# Side-chain changes in a minibinder against chicken peptidyl-prolyl cis-trans isomerase-like 3

Target, peptidyl-prolyl cis-trans isomerase-like 3 from Gallus gallus: MAVTLHTDVGDIKIELFCERTPKTCENFLALCASNYYNGCVFHRNIKGFMVQTGDPLGTGKGGTSIWGKKFEDEFSEYLKHSVRGVVSMANNGPNTNGSQFFITYGKQPHLDMKYTVFGKVIDGLETLDELEKLPVNEKTYRPLNDVHIKDITIHANPFAL

Starting minibinder, 69 residues: RTEEELDKLQARIVKMMEEDIAPTESGELKGEFQRFAKILVRVANWLKDNGMKEAREKLLNEIEKELKQ

Predicted structure:
């Protein structure tokens, strides 16, 4: 399974780790398919660290799962924040996953076993480069000009066009 | 399409995933589609249960298109 995020600054294709994170991937795919992320902004962008999105309110305080409640972490020793382009669920402590997610700009080992890794960028690293360059508010790390997920294409096969 | 027609399309997709996996010496493609099929059915059923008929139709049409490629 894969998805393509069609953003204002280009496409990002993400392979999903459905075997090791089945509940997280079910939630993410359902939110994608239901257009829940359509129009979401990248509300927090920290150069050298990560970019965060997936809040329909655009504030960082919103979002819910398809079950209408927070859900459990799905950690694995095989899924770590080991490289640029790791896709992981944002949370507010243990077992508080909703809809928000982030993409790493580099290795972030201090996040391992605290945030559920559920995917990786497999195409569109140049789009990630463009995101990282964007000027942000110095206090909030919000991009000065909003950048949106316009819509999302779901791929059953990661190699499908 | 009606809900009934989407139910039939979904059942056809499940059958295609169970039958239309080309055998490989490793069997890797077969296992991958079977794992994805379970998640896709759960997503489609969630869309149905929440009255999201157009989203469900779009999802099922895209999956069917990919399985025919």

The binder's second helix ran from target Met1, Cys18 and Glu19 along the target helix bearing Glu26, Leu29, Ala30, Ala33 and Ser34. Its third helix met the target strand at Ile154 and His155 and the loop beyond. All structures and binding effects described here were predicted by computation, and none was measured.

Each variant was compared with its parent, the best design up to that point. Residues belong to the binder unless identified as the target's.

## Leu47→Ser + Leu59→Trp

In the prediction, Leu47→Ser + Leu59→Trp made the binder far less sticky. Leu47 had rested against target Ala33 and Ser34, and Leu59 against target Ile154, but the variant had no reliable pose. Lost hydrophobic surface, crowding by tryptophan, or both could have been responsible.

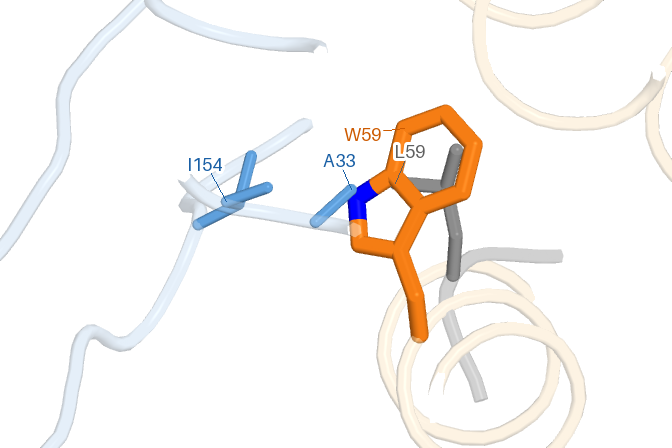
Leu59→Trp beside target Ala33 and Ile154, with the old side chain gray, the new one orange and target residues blue. Throughout, dashed lines are the polar contacts of just the one model drawn; a bond that most other predictions lack is treated as absent in the text.

## Phe36→Glu + Lys53→Phe

The predicted affinity of Phe36→Glu + Lys53→Phe was slightly higher, and it became the parent. On helix 2, Glu36 kept the ring's contacts with target Met1 and Cys18 and added a hydrogen bond to that methionine's backbone. Position 53, on helix 3, made no lasting contact before or after.

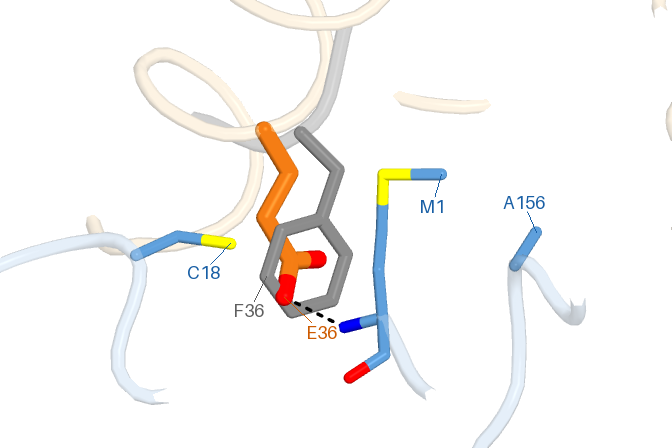
Phe36→Glu with target Met1, Cys18 and Ala156.

## Trp46→Tyr

With Trp46→Tyr, the complex was expected to form about as readily, so the parent stayed. The smaller ring on helix 2 still reached target Ala30 and Ile66, but lost target Ser34 and the hydrogen bond to the target Ile66 backbone. New contacts near the binder's C-terminus may have compensated.

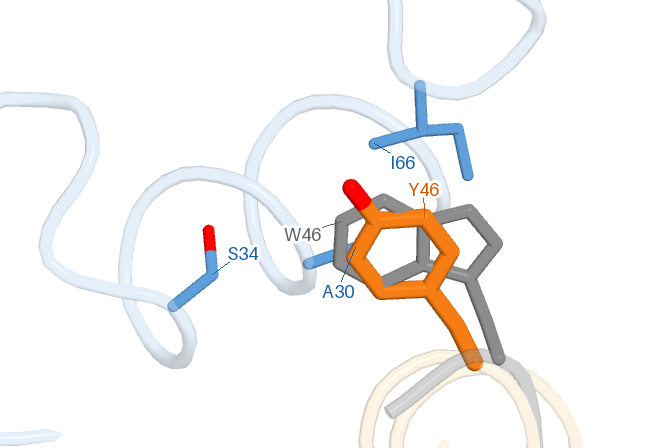
Trp46→Tyr with target Ala30, Ser34 and Ile66.

## Ile39→Arg + Trp46→Tyr

Ile39→Arg + Trp46→Tyr left the modelled binder far less sticky, with no dependable placement. Ile39, midway along helix 2, had nestled among target Cys18, Pro22 and Glu26. Since Tyr46 alone was tolerated, the long, charged arginine was the likelier cause.

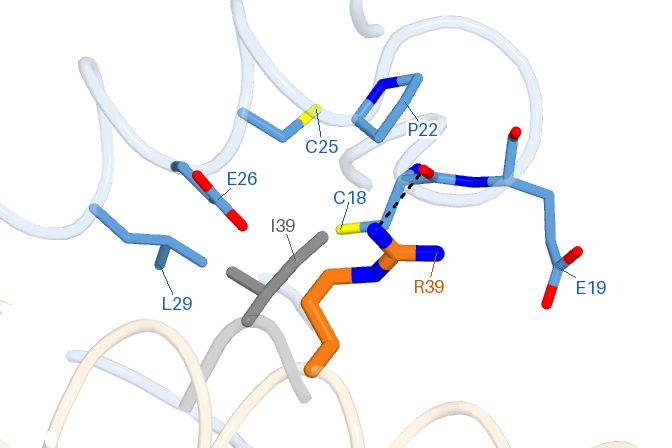
Ile39→Arg among target Cys18, Pro22, Glu26 and Leu29.

## Arg35→Asn + Glu66→Leu

Computed affinity for Arg35→Asn + Glu66→Leu fell below the parent's. Arg35 had lain against target Cys18 and Glu19, bonding to the latter's backbone, whereas the shorter asparagine only grazed that glutamate. On helix 3, Leu66 touched target Ala156 and Asn157 but could not keep the hydrogen bonds to their backbone. Either loss could have mattered.

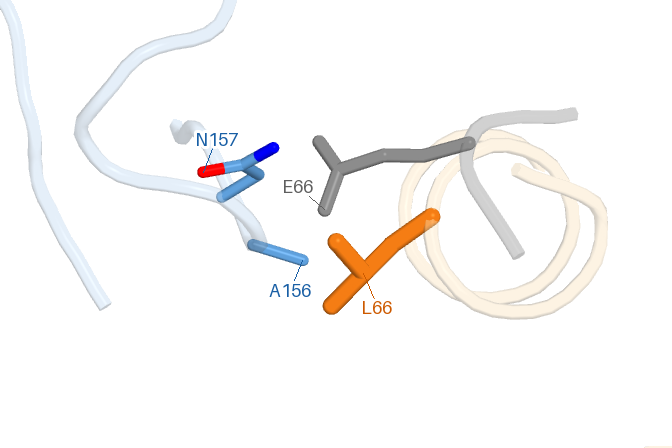
Glu66→Leu near target Ala156 and Asn157, with the old binder laid onto the new pose.

## Glu66→Gln

With Glu66→Gln, the complex was predicted to form more readily, and the change was carried forward. The hydrogen bonds shifted from the backbone of target Ala156 and Asn157 to that of target Ile154 and Ala156. An amide both donates and accepts hydrogen bonds, which probably suited this exposed backbone better than a carboxylate that only accepts.

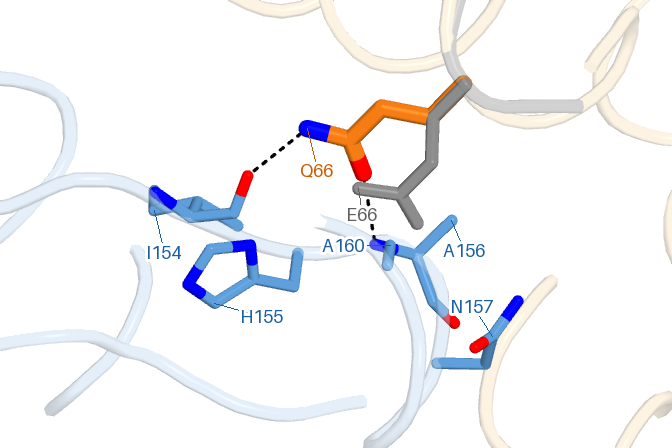
Glu66→Gln with target Ile154, His155, Ala156, Asn157 and Ala160.

## Glu32→Ile + Gln66→Phe

Glu32→Ile + Gln66→Phe greatly weakened the binder's predicted grip. Position 32 lost a faint contact with target Glu19. Phe66 leaned on target Ala156 and Asn157 without glutamine's hydrogen bonds, and Leu59 left target Ile154, suggesting a less well seated helix 3.

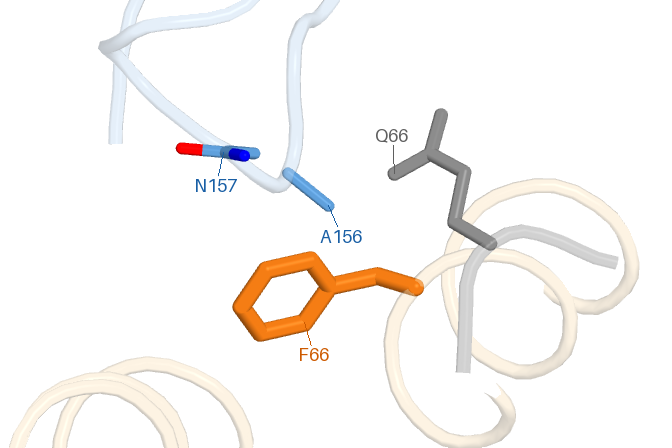
Gln66→Phe near target Ala156 and Asn157, with the old binder laid onto the new pose.

## Pro23→Lys + Ala55→Asn

Predicted affinity was higher for Pro23→Lys + Ala55→Asn, which became the parent. Ala55, on helix 3, had scarcely reached target Ala33; asparagine hydrogen-bonded to that residue's backbone and touched target Ser34. Position 23 had no steady target contact, but removing proline might have stabilized helix 1, so the credit could not be divided.

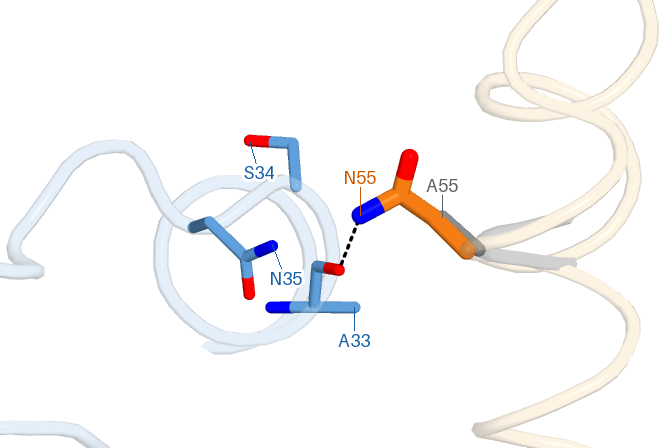
Ala55→Asn with target Ala33, Ser34 and Asn35.

## Thr24→Ile + Arg35→Met

After Thr24→Ile + Arg35→Met, the complex was expected to form less readily. Methionine covered target Cys18, Glu19 and Pro22 as arginine had, and loop position 24 stayed off the interface. These contacts did not explain the drop, though losing a positive charge near target Glu19 may have contributed.

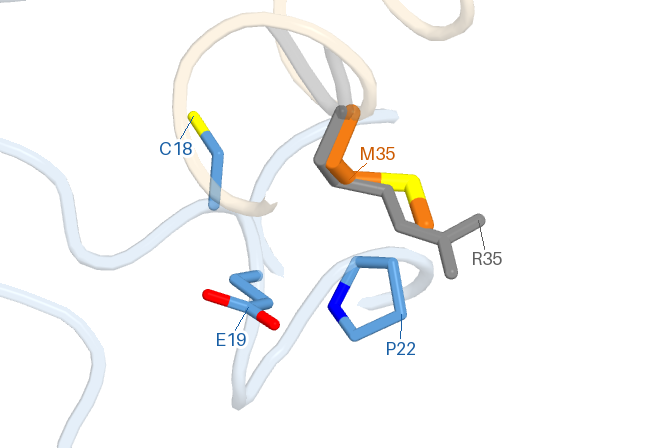
Arg35→Met with target Cys18, Glu19 and Pro22.

## Glu36→Phe + Leu47→Met

Glu36→Phe + Leu47→Met left the modelled binder about as sticky and was not kept. Phe36 traded the hydrogen bond to target Met1 for contact with target Leu29 and Ala156. Met47, hydrophobic like leucine, still lay against target Ala33 and Ser34.

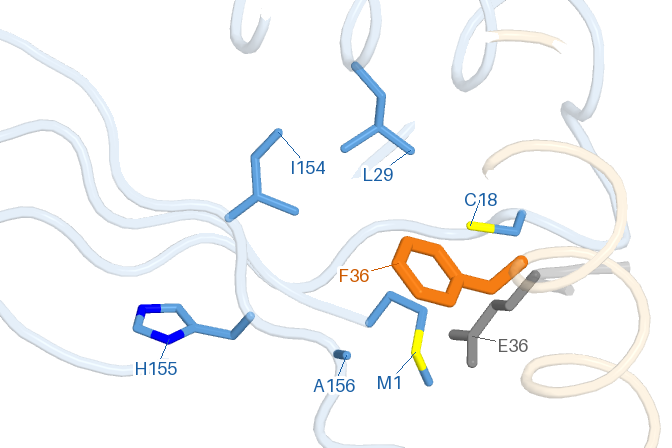
Glu36→Phe among target Met1, Cys18, Leu29 and Ala156.

## Glu36→Phe

Computed affinity with Glu36→Phe alone roughly matched the parent's, so glutamate stayed. The ring sat against target Met1 and Ala156, apparently offsetting the lost hydrogen bond with nonpolar contact. This cautioned against crediting the earlier slight gain to Glu36 alone.

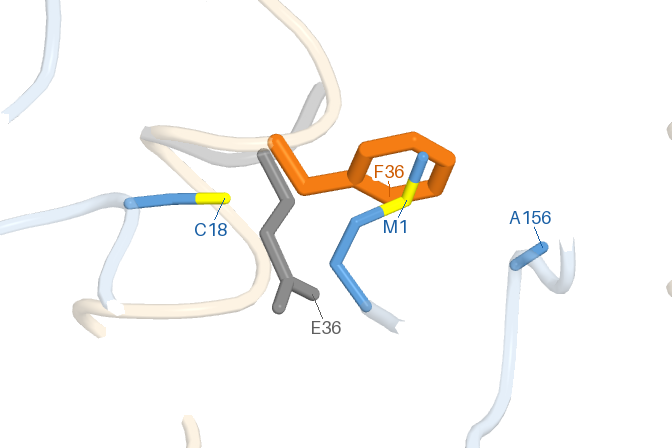
Glu36→Phe with target Met1, Cys18 and Ala156.

## Glu32→Val + Val43→Tyr

With Glu32→Val + Val43→Tyr, the complex was predicted to form far less readily, and its geometry was uncertain. In this parent, Glu32 hydrogen-bonded to the backbone of target Cys18 and Glu19, which valine's side chain cannot do. Val43 fitted against target Glu26, Leu29 and Ala30, where tyrosine probably lacked room.

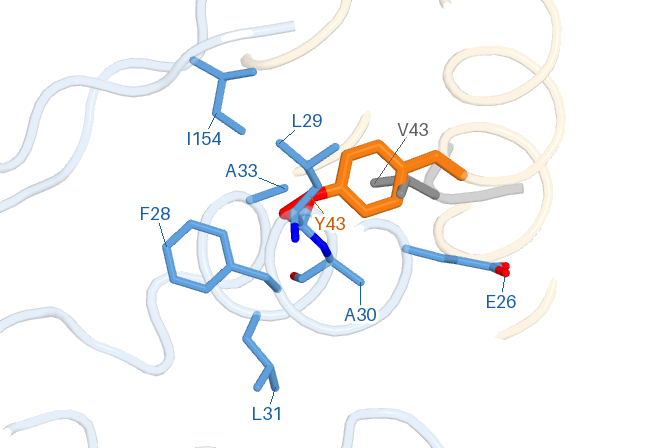
Val43→Tyr among target Glu26, Leu29, Ala30 and Ala33.

## Ile63→Gln + Gln69→Met

Ile63→Gln + Gln69→Met made the binder far less sticky in the prediction, leaving no trustworthy pose. Ile63, on helix 3, had touched target Ala156, while terminal Gln69 had no steady partner. Making a hydrophobic position polar seemed the likelier problem, although neither change was tested alone.

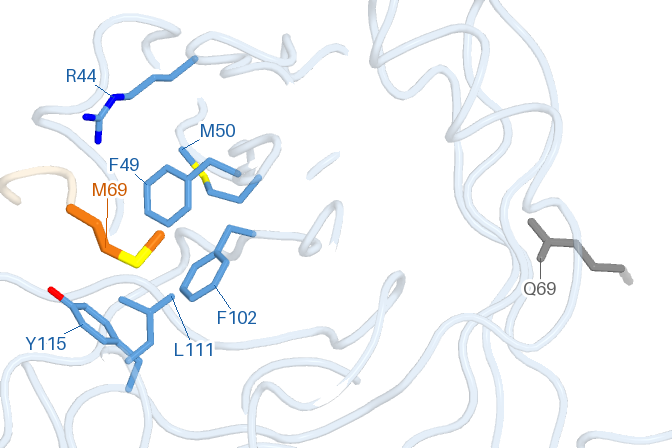
Gln69→Met with target Arg44, Phe49, Met50 and Phe102, the old binder laid onto the new pose.

## Gln66→Phe

The predicted affinity of Gln66→Phe was lower than the parent's. The ring spread over target Ala156, Asn157, Pro158 and Leu161 but gave up the backbone hydrogen bonds to target Ile154 and Ala156. Broader packing apparently could not replace that polar pairing.

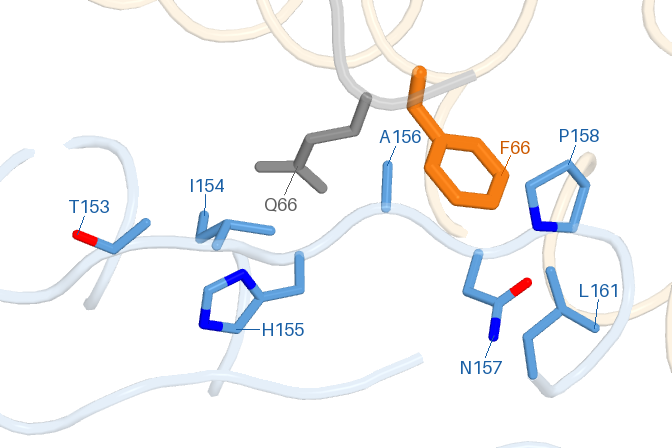
Gln66→Phe with target Thr153 through Pro158 and Leu161.

## Val43→Met + Gln69→Phe

Given Val43→Met + Gln69→Phe, the complex was expected to form far less readily. Position 69 remained unengaged. Met43 exchanged target Glu26 for target Ala33, while Trp46 lost target Ala30 and Asn55 lost target Ser34, as though the longer side chain had propped the helices apart.

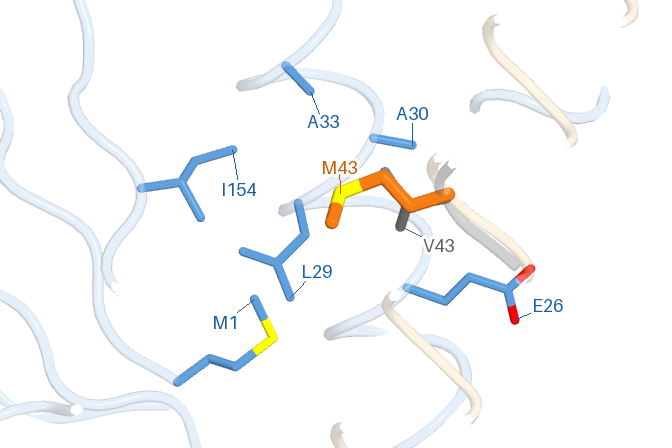
Val43→Met among target Glu26, Leu29, Ala30 and Ala33.

## Val43→His + Leu59→Ile

Val43→His + Leu59→Ile sharply loosened the predicted hold, and no convincing pose emerged. Histidine brought bulk and polarity to valine's place on the target helix, and isoleucine reshaped the side chain that had met target Ile154. Every larger residue tried at 43 fared badly, though always alongside another change.

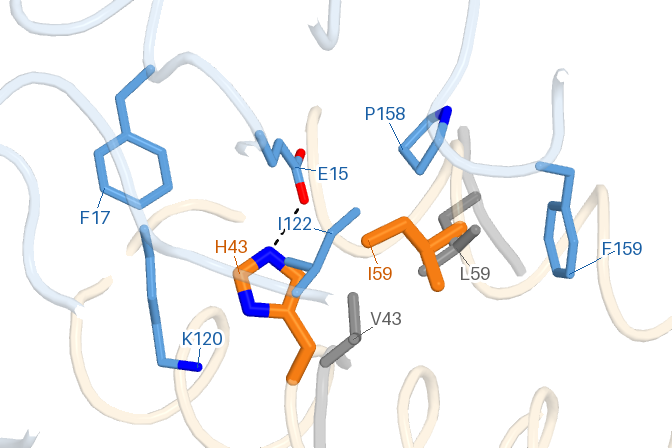
Val43→His + Leu59→Ile with target Glu15, Phe17, Lys120, Ile122, Pro158 and Phe159, the old binder laid onto the new pose.

## Glu36→Phe + Trp46→Arg

Computed affinity for Glu36→Phe + Trp46→Arg was about the same, and the parent stayed. Phe36 contacted target Met1, Leu29 and Ala156. Of tryptophan's partners, Arg46 kept only target Ile66, without the hydrogen bond, again suggesting that position 46 was forgiving.

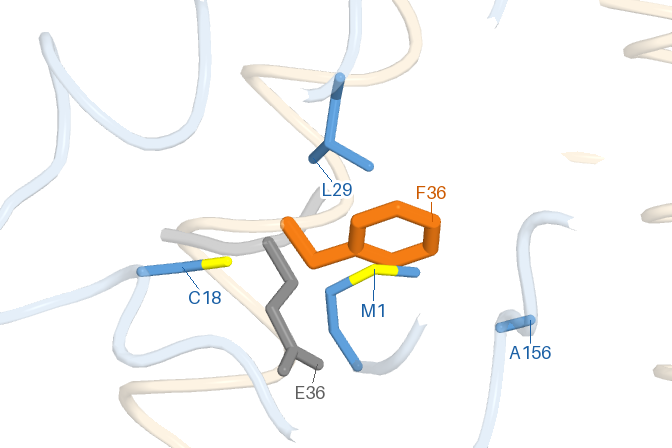
Glu36→Phe with target Met1, Cys18, Leu29 and Ala156.

## The best design and what this target favors

The best design carried Pro23→Lys + Phe36→Glu + Lys53→Phe + Ala55→Asn + Glu66→Gln and was predicted to bind far better than the start, with a confidently modelled interface.

Final sequence: RTEEELDKLQARIVKMMEEDIAKTESGELKGEFQREAKILVRVANWLKDNGMFENREKLLNEIEKQLKQ

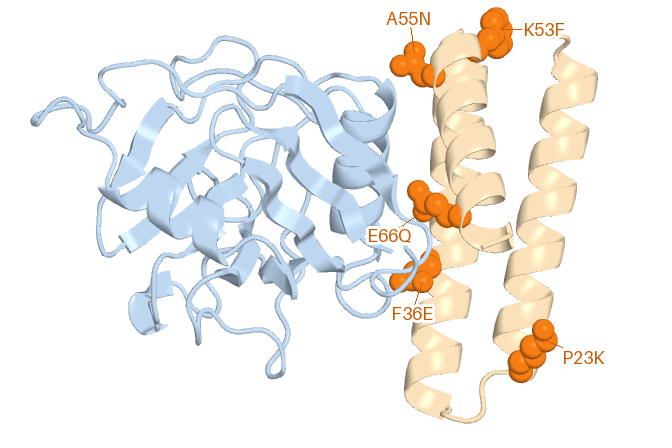
The whole final complex, with the target pale blue, the binder pale orange and side chains that differ from the start as orange spheres.

The predictions favored a compact aliphatic center: Ile39, Val43 and Leu47 against the target helix, with Leu59 and Ile63 against target Ile154 and Ala156. Variants that brought substantial bulk, charge or polarity here fared far worse, although all were paired changes. Methionine at 47 was tolerated.

Around that center, they favored side chains that hydrogen-bond to exposed target backbone. Gln66 was the clearest case, with Asn55 and Glu32 supported less directly. Arginine appeared preferable at 35, beside target Glu19, whereas 36 accepted glutamate or phenylalanine and 46 accepted tryptophan, tyrosine or arginine. Above all, the predictions argued against crowding Val43, making the center polar, or trading the amide at 66 for a hydrophobic side chain.